Residue replacements in an antibody Fv against the Weaselvirus minor tail protein

Target, the Weaselvirus minor tail protein (possibly one domain of it): MRNEPFIGERFPVSEFTQSDIGAYIRFPWKSKEGQLHLIVTGELRQISYNSSEVHLNLVGISHEYGDLEEFTFPSGFEVEIVDPKEPGLI

Starting Fv, numbered sequentially along each chain: VH: QVQLQESGPGLVKPSETLSLTCTVSGGSISDRNVQWGWIRQPPGKGLEWIGSIYVDVPDFYNPSLKSRVTISVDTSKNQFSLKMNSMTAADTAVYYCARLSFAKGPSRREGYGHYFDYWGQGTLVTVSS VL: QSALTQPPSVSGAPGQRVAISCTGSSANIGRYSIVHWYQQLPRTAPKLLIYGNSKRASGVPDRFSGSQSGTSASLVITGLQPEDEADYFCQSYDSSSESQVFGTGTKVTVL

The predicted pose of the binder on its target:
Amino acid sequence: MRNEPFIGERFPVSEFTQSDIGAYIRFPWKSKEGQLHLIVTGELRQISYNSSEVHLNLVGISHEYGDLEEFTFPSGFEVEIVDPKEPGLI
Amino acid sequence: QVQLQESGPGLVKPSETLSLTCTVSGGSISDRNVQWGWIRQPPGKGLEWIGSIYVDVPDFYNPSLKSRVTISVDTSKNQFSLKMNSMTAADTAVYYCARLSFAKGPSRREGYGHYFDYWGQGTLVTVSS
Amino acid sequence: QSALTQPPSVSGAPGQRVAISCTGSSANIGRYSIVHWYQQLPRTAPKLLIYGNSKRASGVPDRFSGSQSGTSASLVITGLQPEDEADYFCQSYDSSSESQVFGTGTKVTVL
Repeated sequence: MRNEPFIGERFPVSEFTQSDIGAYIRFPWKSKEGQLHLIVTGELRQISYNSSEVHLNLVGISHEYGDLEEFTFPSGFEVEIVDPKEPGLI
Repeated sequence: QVQLQESGPGLVKPSETLSLTCTVSGGSISDRNVQWGWIRQPPGKGLEWIGSIYVDVPDFYNPSLKSRVTISVDTSKNQFSLKMNSMTAADTAVYYCARLSFAKGPSRREGYGHYFDYWGQGTLVTVSS
Repeated sequence: QSALTQPPSVSGAPGQRVAISCTGSSANIGRYSIVHWYQQLPRTAPKLLIYGNSKRASGVPDRFSGSQSGTSASLVITGLQPEDEADYFCQSYDSSSESQVFGTGTKVTVL
């Protein structure tokens, strides 16, 4: 029996499994071209691994359907697990 | 083997910005699986983590310092830097740069964390007029 | 009030065994179950000693060992040598402060 990630906690992306699909995550990010600082929040829809990297595919919280956005992380990178009912997420 | 060397001014006036640079040799700052960070130690006291970053993803800061700290990377010079605004006498300390690596433990929820595997020699920064 | 508490000092004669405790809480060691240790010789930078609870860094003699249980960790030095006289710090992540935290430090004195 695996334990679920706790809301409000940091969680290493390398430890996500299939049962974590549908979790809402938040993490700081940078745009590659503009060096803008971003806060990304999305729903986890796919997990895959390539070498020593972790690929997470997310959709927007208010997006019923649409293209997945892929983010590539080092395996030790931690994201915050968020409550989808948190005020201000939409 | 990786070596780190701090450089920057040893004296900073109150209210001014500290700017330190760490030069990495024997390894590449572009390694995406490590973090590059800063720690400080007031004279005769313990160690305080300031912040750390991955080269391609955002930085992590001690929340008590976050509002006045920026860490950045210059891959062309194999360097990373610390800027700390609004310095006061309480910021007098030895400043260390370091590399952080990820340790994985025996279970998915437990036994993982980051540790400081290489440290610079440290540079004393004194804040006084 | 530090998140990780260590005894301020321990001492032993050459050849003896000393142990250094690192006492945390459910917000750090008890949650992540991982502790790292550093040796800081006088007027020098800290050096990694033990990582992942019990793994020795390169070049560290096997008389240094570490362990973790519950909310606490321990560093043990057997066959104490004069060059082991230093400050020792534990380190873990602490969720309540959202920070990497170091213990209060322990000075080891070789008698």

All structures and binding effects here were computed, and none was measured.

The first variant, heavy V57G, seemed in the model to bind about as strongly as the parent sequence, meaning the best design so far. The CDR-H2 valine had rested against target W29, P74 and F77. Glycine gave up that packing but formed a backbone hydrogen bond to target K30, and nearby heavy P58 and F60 found new partners, which may have offset the loss. Valine stayed.

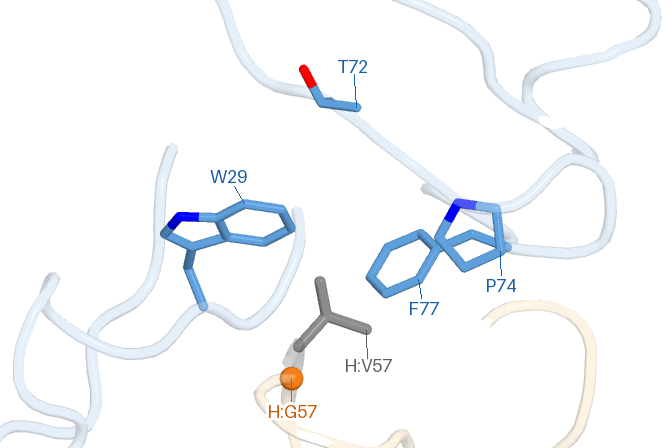
Heavy V57G near target W29, T72, P74 and F77, with the old side chain in gray, the new one in orange and target residues in blue. Here and below, any dashes link polar atoms that lie close in one sampled model; a bond that most other predictions lack is treated as absent in the text.

The heavy R109W variant's affinity was estimated to be lower than that of the parent sequence. The arginine, in CDR-H3, had lain against target F6. Tryptophan could not be placed reliably, so the cause was unclear, though its rigid bulk may have been hard to accommodate.

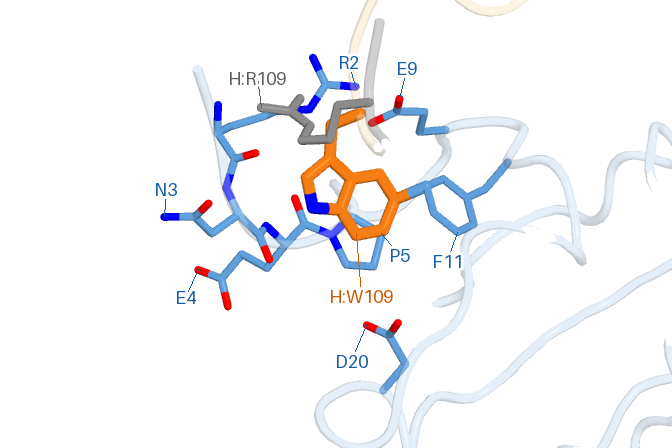
Heavy R109W with target R2, N3, E4, P5, E9, F11 and D20.

Where heavy R109I was made, predicted affinity was roughly preserved. Isoleucine lost the contact with target F6 and only grazed target N3. Neither that contact nor the positive charge appeared essential, but the replacement offered no gain and was not kept.

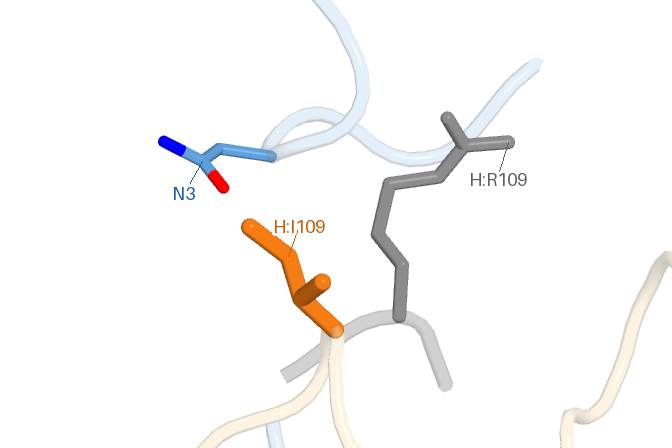
Heavy R109I beside target N3, with the old binder overlaid on the new pose.

The predicted affinity conferred by heavy Y112I exceeded that of the parent sequence. The CDR-H3 tyrosine had packed only against target P12, whereas isoleucine reached P12, G76 and E78. Heavy Y54 also gained contact with target G76, and heavy F102 with target S75. The smaller, branched side chain may have let the loops settle closer to this patch. This variant became the parent sequence.

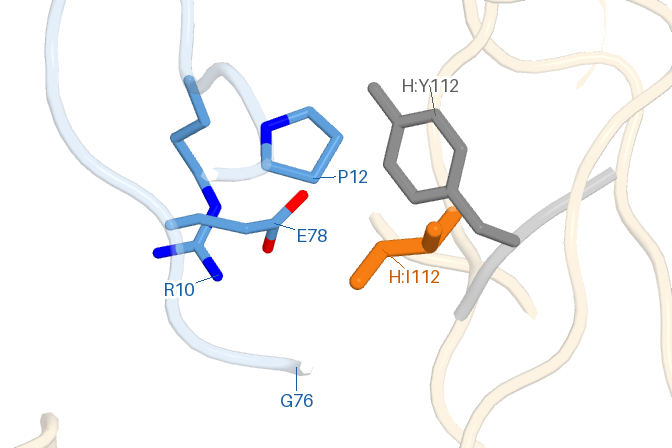
Heavy Y112I among target R10, P12, G76 and E78.

The heavy F60L variant appeared in the model to bind less strongly than the parent sequence. The CDR-H2 phenylalanine had packed against target R10, and leucine yielded no dependable pose. A flat ring can lie along an arginine side chain in a way leucine cannot, so greasiness alone was perhaps insufficient.

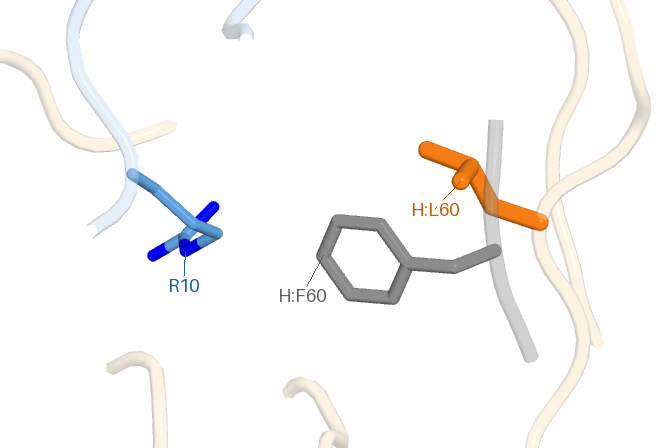
Heavy F60L next to target R10.

For heavy F102L, the estimated affinity was far below that of the parent sequence. This CDR-H3 ring had covered target S75 and G76, where glycine leaves the backbone exposed to a flat partner. The leucine's position was too uncertain to interpret, but the size of the drop suggested that the ring mattered.

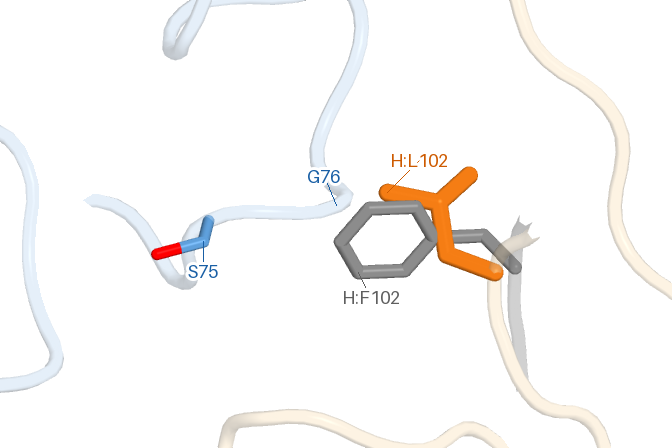
Heavy F102L by target S75 and G76, with the variant overlaid on the earlier pose.

With heavy P58A, predicted affinity climbed. The CDR-H2 proline had touched target P28 and W29, while alanine touched P28 and F77. Heavy V57 gained a backbone-to-backbone hydrogen bond with target K30, and heavy R32 bonded to the backbone of target T72, although heavy Y54 and F60 lost some contacts. Removing the proline ring plausibly freed the loop to meet the target strand while keeping the side chain small. The alanine was carried forward.

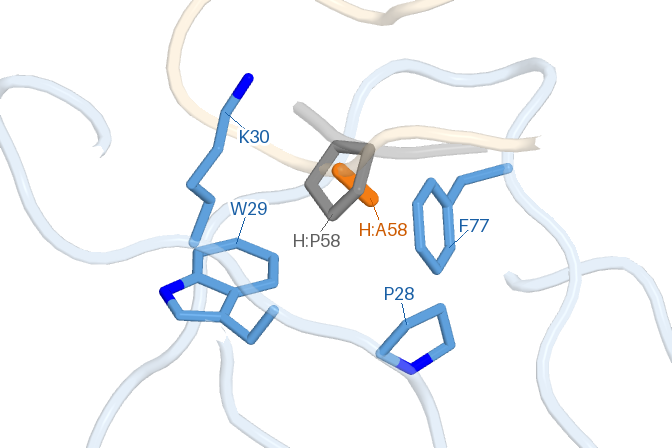
Heavy P58A with target P28, W29, K30 and F77.

The computed affinity of heavy I112N trailed that of the parent sequence. Asparagine traded the isoleucine's packing on target P12, G76 and E78 for a hydrogen bond to E78, and the salt bridge from heavy K104 to target E15 disappeared. A polar bond that competes with water was probably poor compensation for leaving the proline uncovered.

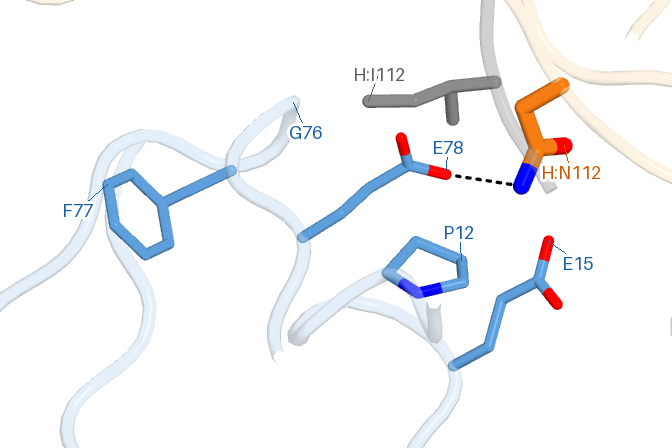
Heavy I112N among target P12, E15, G76, F77 and E78.

The light Q100E variant seemed, by prediction, to bind about as well as the parent sequence. Neither glutamine nor glutamate at this CDR-L3 position made lasting contact with the target, so the added charge presumably had little to act on. Glutamine was retained.

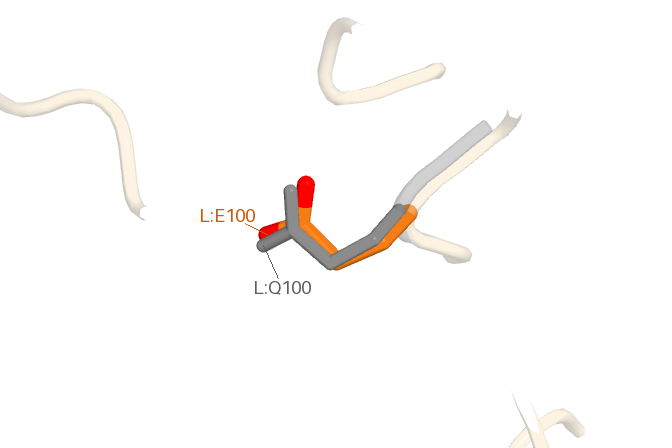
Light Q100E, with no target residue close enough to be drawn.

The heavy I112H variant's affinity was estimated to be close to that of the parent sequence. Histidine kept the packing on target P12 and exchanged G76 and E78 for E15, while heavy F102 shifted from target S75 toward P12. Unlike asparagine, this polar side chain still covered the proline, which may explain why it was tolerated. Isoleucine remained in the parent sequence.

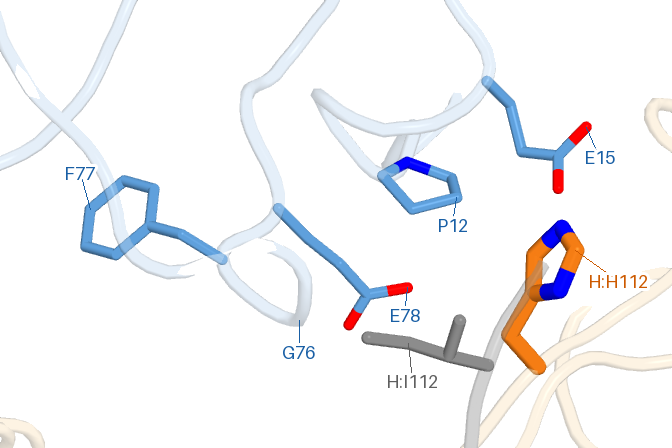
Heavy I112H among target P12, E15, G76, F77 and E78.

When heavy F102H was made, modelled affinity held about level. Histidine stayed on target G76, although it lost S75, and heavy I112 lost target E78. Set beside the leucine result, this suggested that a flat aromatic ring counted for more here than hydrophobicity. Phenylalanine was kept.

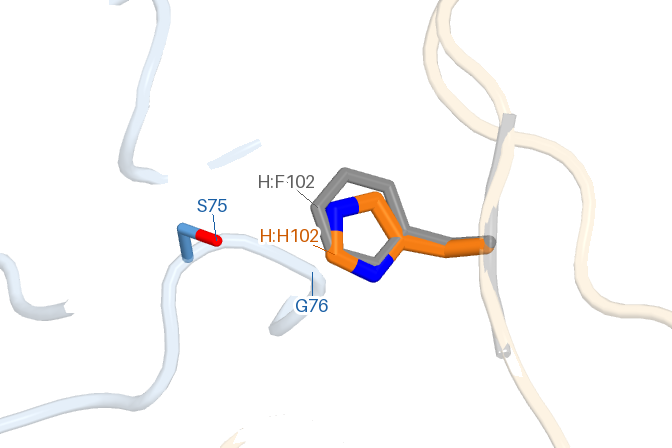
Heavy F102H against target S75 and G76.

The predicted affinity given by heavy A58L fell far short of that of the parent sequence. Alanine had fitted against target P28 and F77, and no reliable arrangement emerged for leucine. With proline workable and alanine preferred, the likeliest reading was that the site had little room for a longer side chain.

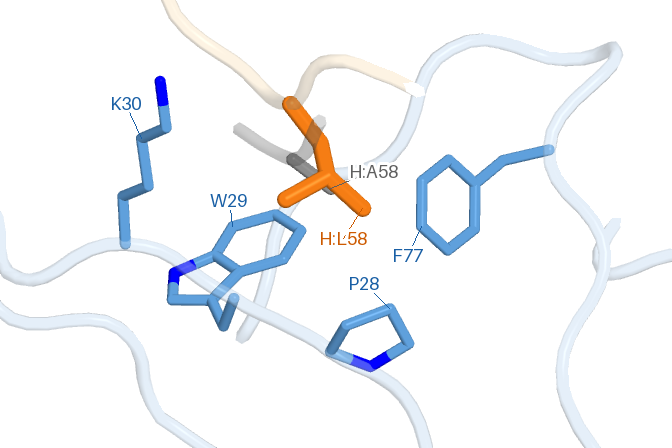
Heavy A58L with target P28, W29, K30 and F77.

It seemed from the model that heavy I112M bound less strongly than the parent sequence. The local contacts did not explain this, since methionine kept target P12, G76 and E78 and added a backbone hydrogen bond to E78. Farther away, light R31 lost its salt bridge and packing with target E9, and heavy N33 lost target S52. Those losses, or the cost of ordering a flexible side chain, could have contributed.

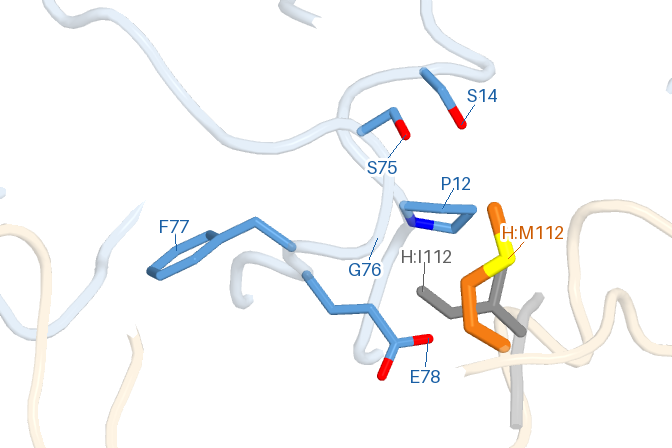
Heavy I112M among target P12, S14, S75, G76, F77 and E78.

The variant combining heavy R109E and heavy I112H had an estimated affinity above that of the parent sequence. Glutamate packed on target F6 as arginine had, and histidine kept only target P12. Around them, heavy F102 gained target P12 in place of S75, heavy H114 reached target E78, and light Y32 formed a hydrogen bond to the backbone of target P5. Since the histidine alone had been neutral, the glutamate probably contributed, but it was never tested alone and the gain may have needed both. Both were carried forward.

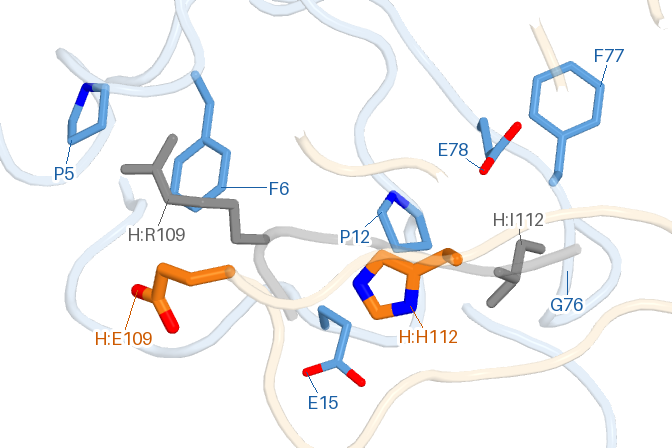
Heavy R109E and I112H with target P5, F6, P12, E15, G76, F77 and E78.

Where heavy F60L was made in this new background, predicted affinity slipped. The phenylalanine now lay against target P28 and F77, whereas leucine just brushed P28. Light Y32 also lost its hold on target P5 and F6. Leucine had thus fallen short in two settings, consistent with a need for the ring's breadth and reach.

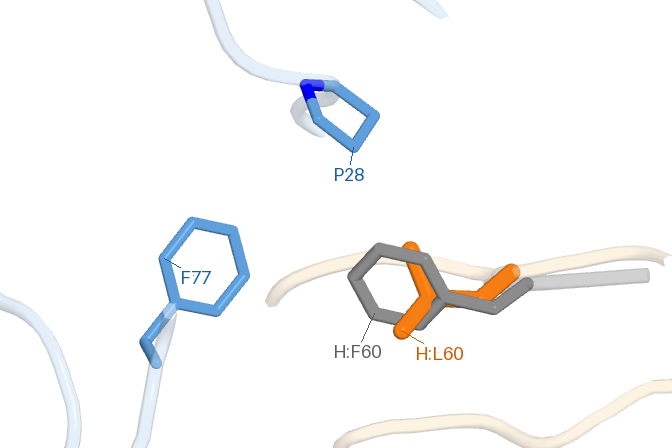
Heavy F60L near target P28 and F77.

The affinity computed for heavy F102N lagged far behind that of the parent sequence. Phenylalanine had spanned target P12, G76 and E78, and asparagine touched only G76. Light Y32 lost target P5, F6 and E9, while heavy H112 gained a backbone hydrogen bond to target E78. Histidine had been tolerated with similarly sparse contact, so the missing ring was a better explanation than polarity.

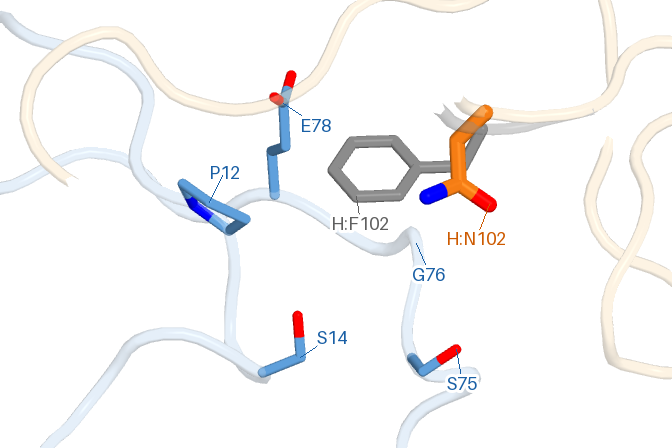
Heavy F102N among target P12, S14, S75, G76 and E78.

The heavy R108N variant was predicted to bind more weakly than the parent sequence. This CDR-H3 arginine had packed on target F6, F11 and E15, hydrogen-bonded to the E15 backbone and formed a salt bridge with D20. Asparagine touched only target M1, and heavy E109 lost target F6. A short, neutral side chain apparently could not replace both the long stem and the charged tip.

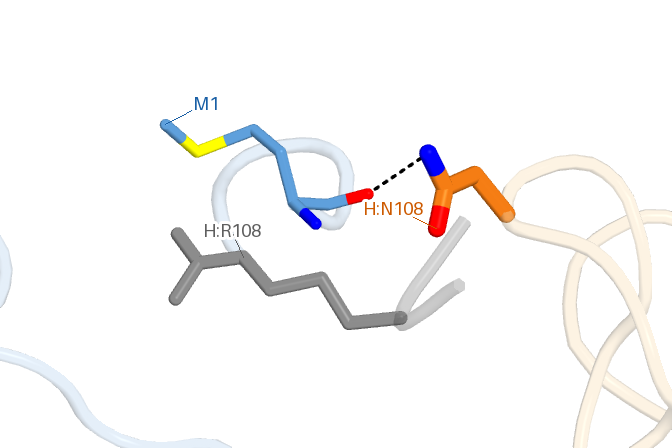
Heavy R108N beside target M1, with the old binder overlaid on the new pose.

The affinity of light Y32H was estimated to be near that of the parent sequence. In CDR-L1, histidine kept the tyrosine's packing on target F6 and E9 and swapped a hydrogen bond to the P5 backbone for one to E9. Either ring seemed able to supply packing plus a polar contact, and tyrosine stayed.

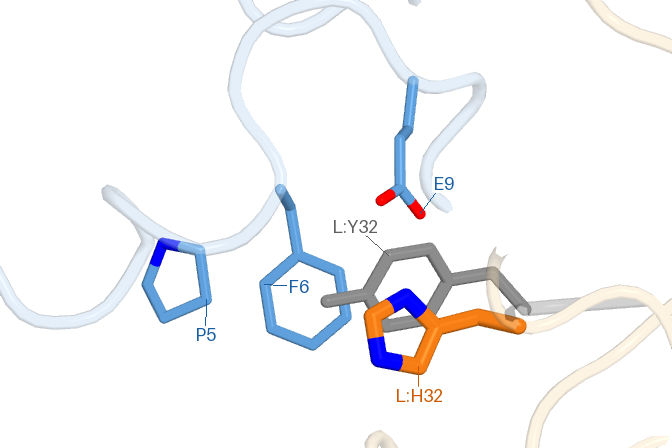
Light Y32H with target P5, F6 and E9.

The best design overall carried heavy P58A, R109E and Y112H, the last reached by way of isoleucine. Its predicted binding was far better than that of the starting Fv, with moderate confidence in the modelled interface.

Final sequence: VH: QVQLQESGPGLVKPSETLSLTCTVSGGSISDRNVQWGWIRQPPGKGLEWIGSIYVDVADFYNPSLKSRVTISVDTSKNQFSLKMNSMTAADTAVYYCARLSFAKGPSREEGHGHYFDYWGQGTLVTVSS VL: QSALTQPPSVSGAPGQRVAISCTGSSANIGRYSIVHWYQQLPRTAPKLLIYGNSKRASGVPDRFSGSQSGTSASLVITGLQPEDEADYFCQSYDSSSESQVFGTGTKVTVL

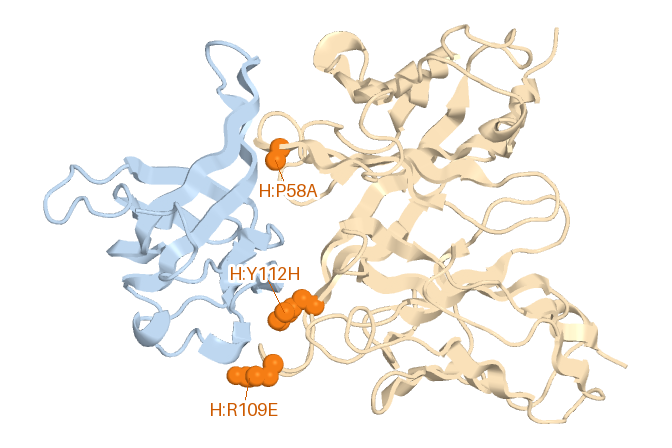
The final complex, with the target in pale blue, the binder in pale orange and the side chains that differ from the start as orange spheres.

For this target, the predictions favored an aromatic ring at heavy 102 over target P12, G76 and E78, and a small residue at heavy 58 beside a phenylalanine at heavy 60, both against target P28 and F77. They favored arginine at heavy 108, reaching past target F6 and F11 to D20, and isoleucine or histidine at heavy 112 on target P12, with the histidine doing best alongside glutamate at heavy 109. Tyrosine or histidine served at light 32, while heavy 57 tolerated glycine and light 100 tolerated glutamate. Salt bridges from heavy R32, D59 and K104 and light R31 to target E53, K30, E15 and E9, respectively, completed the modelled interface, as did heavy Y54 on target P74 and F77, though none of those positions was varied. The predictions argued against leucine at heavy 58, 60 or 102, asparagine at heavy 102, 108 or 112, tryptophan at heavy 109 and methionine at heavy 112, with the steepest penalties for enlarging heavy 58 or removing the ring at heavy 102.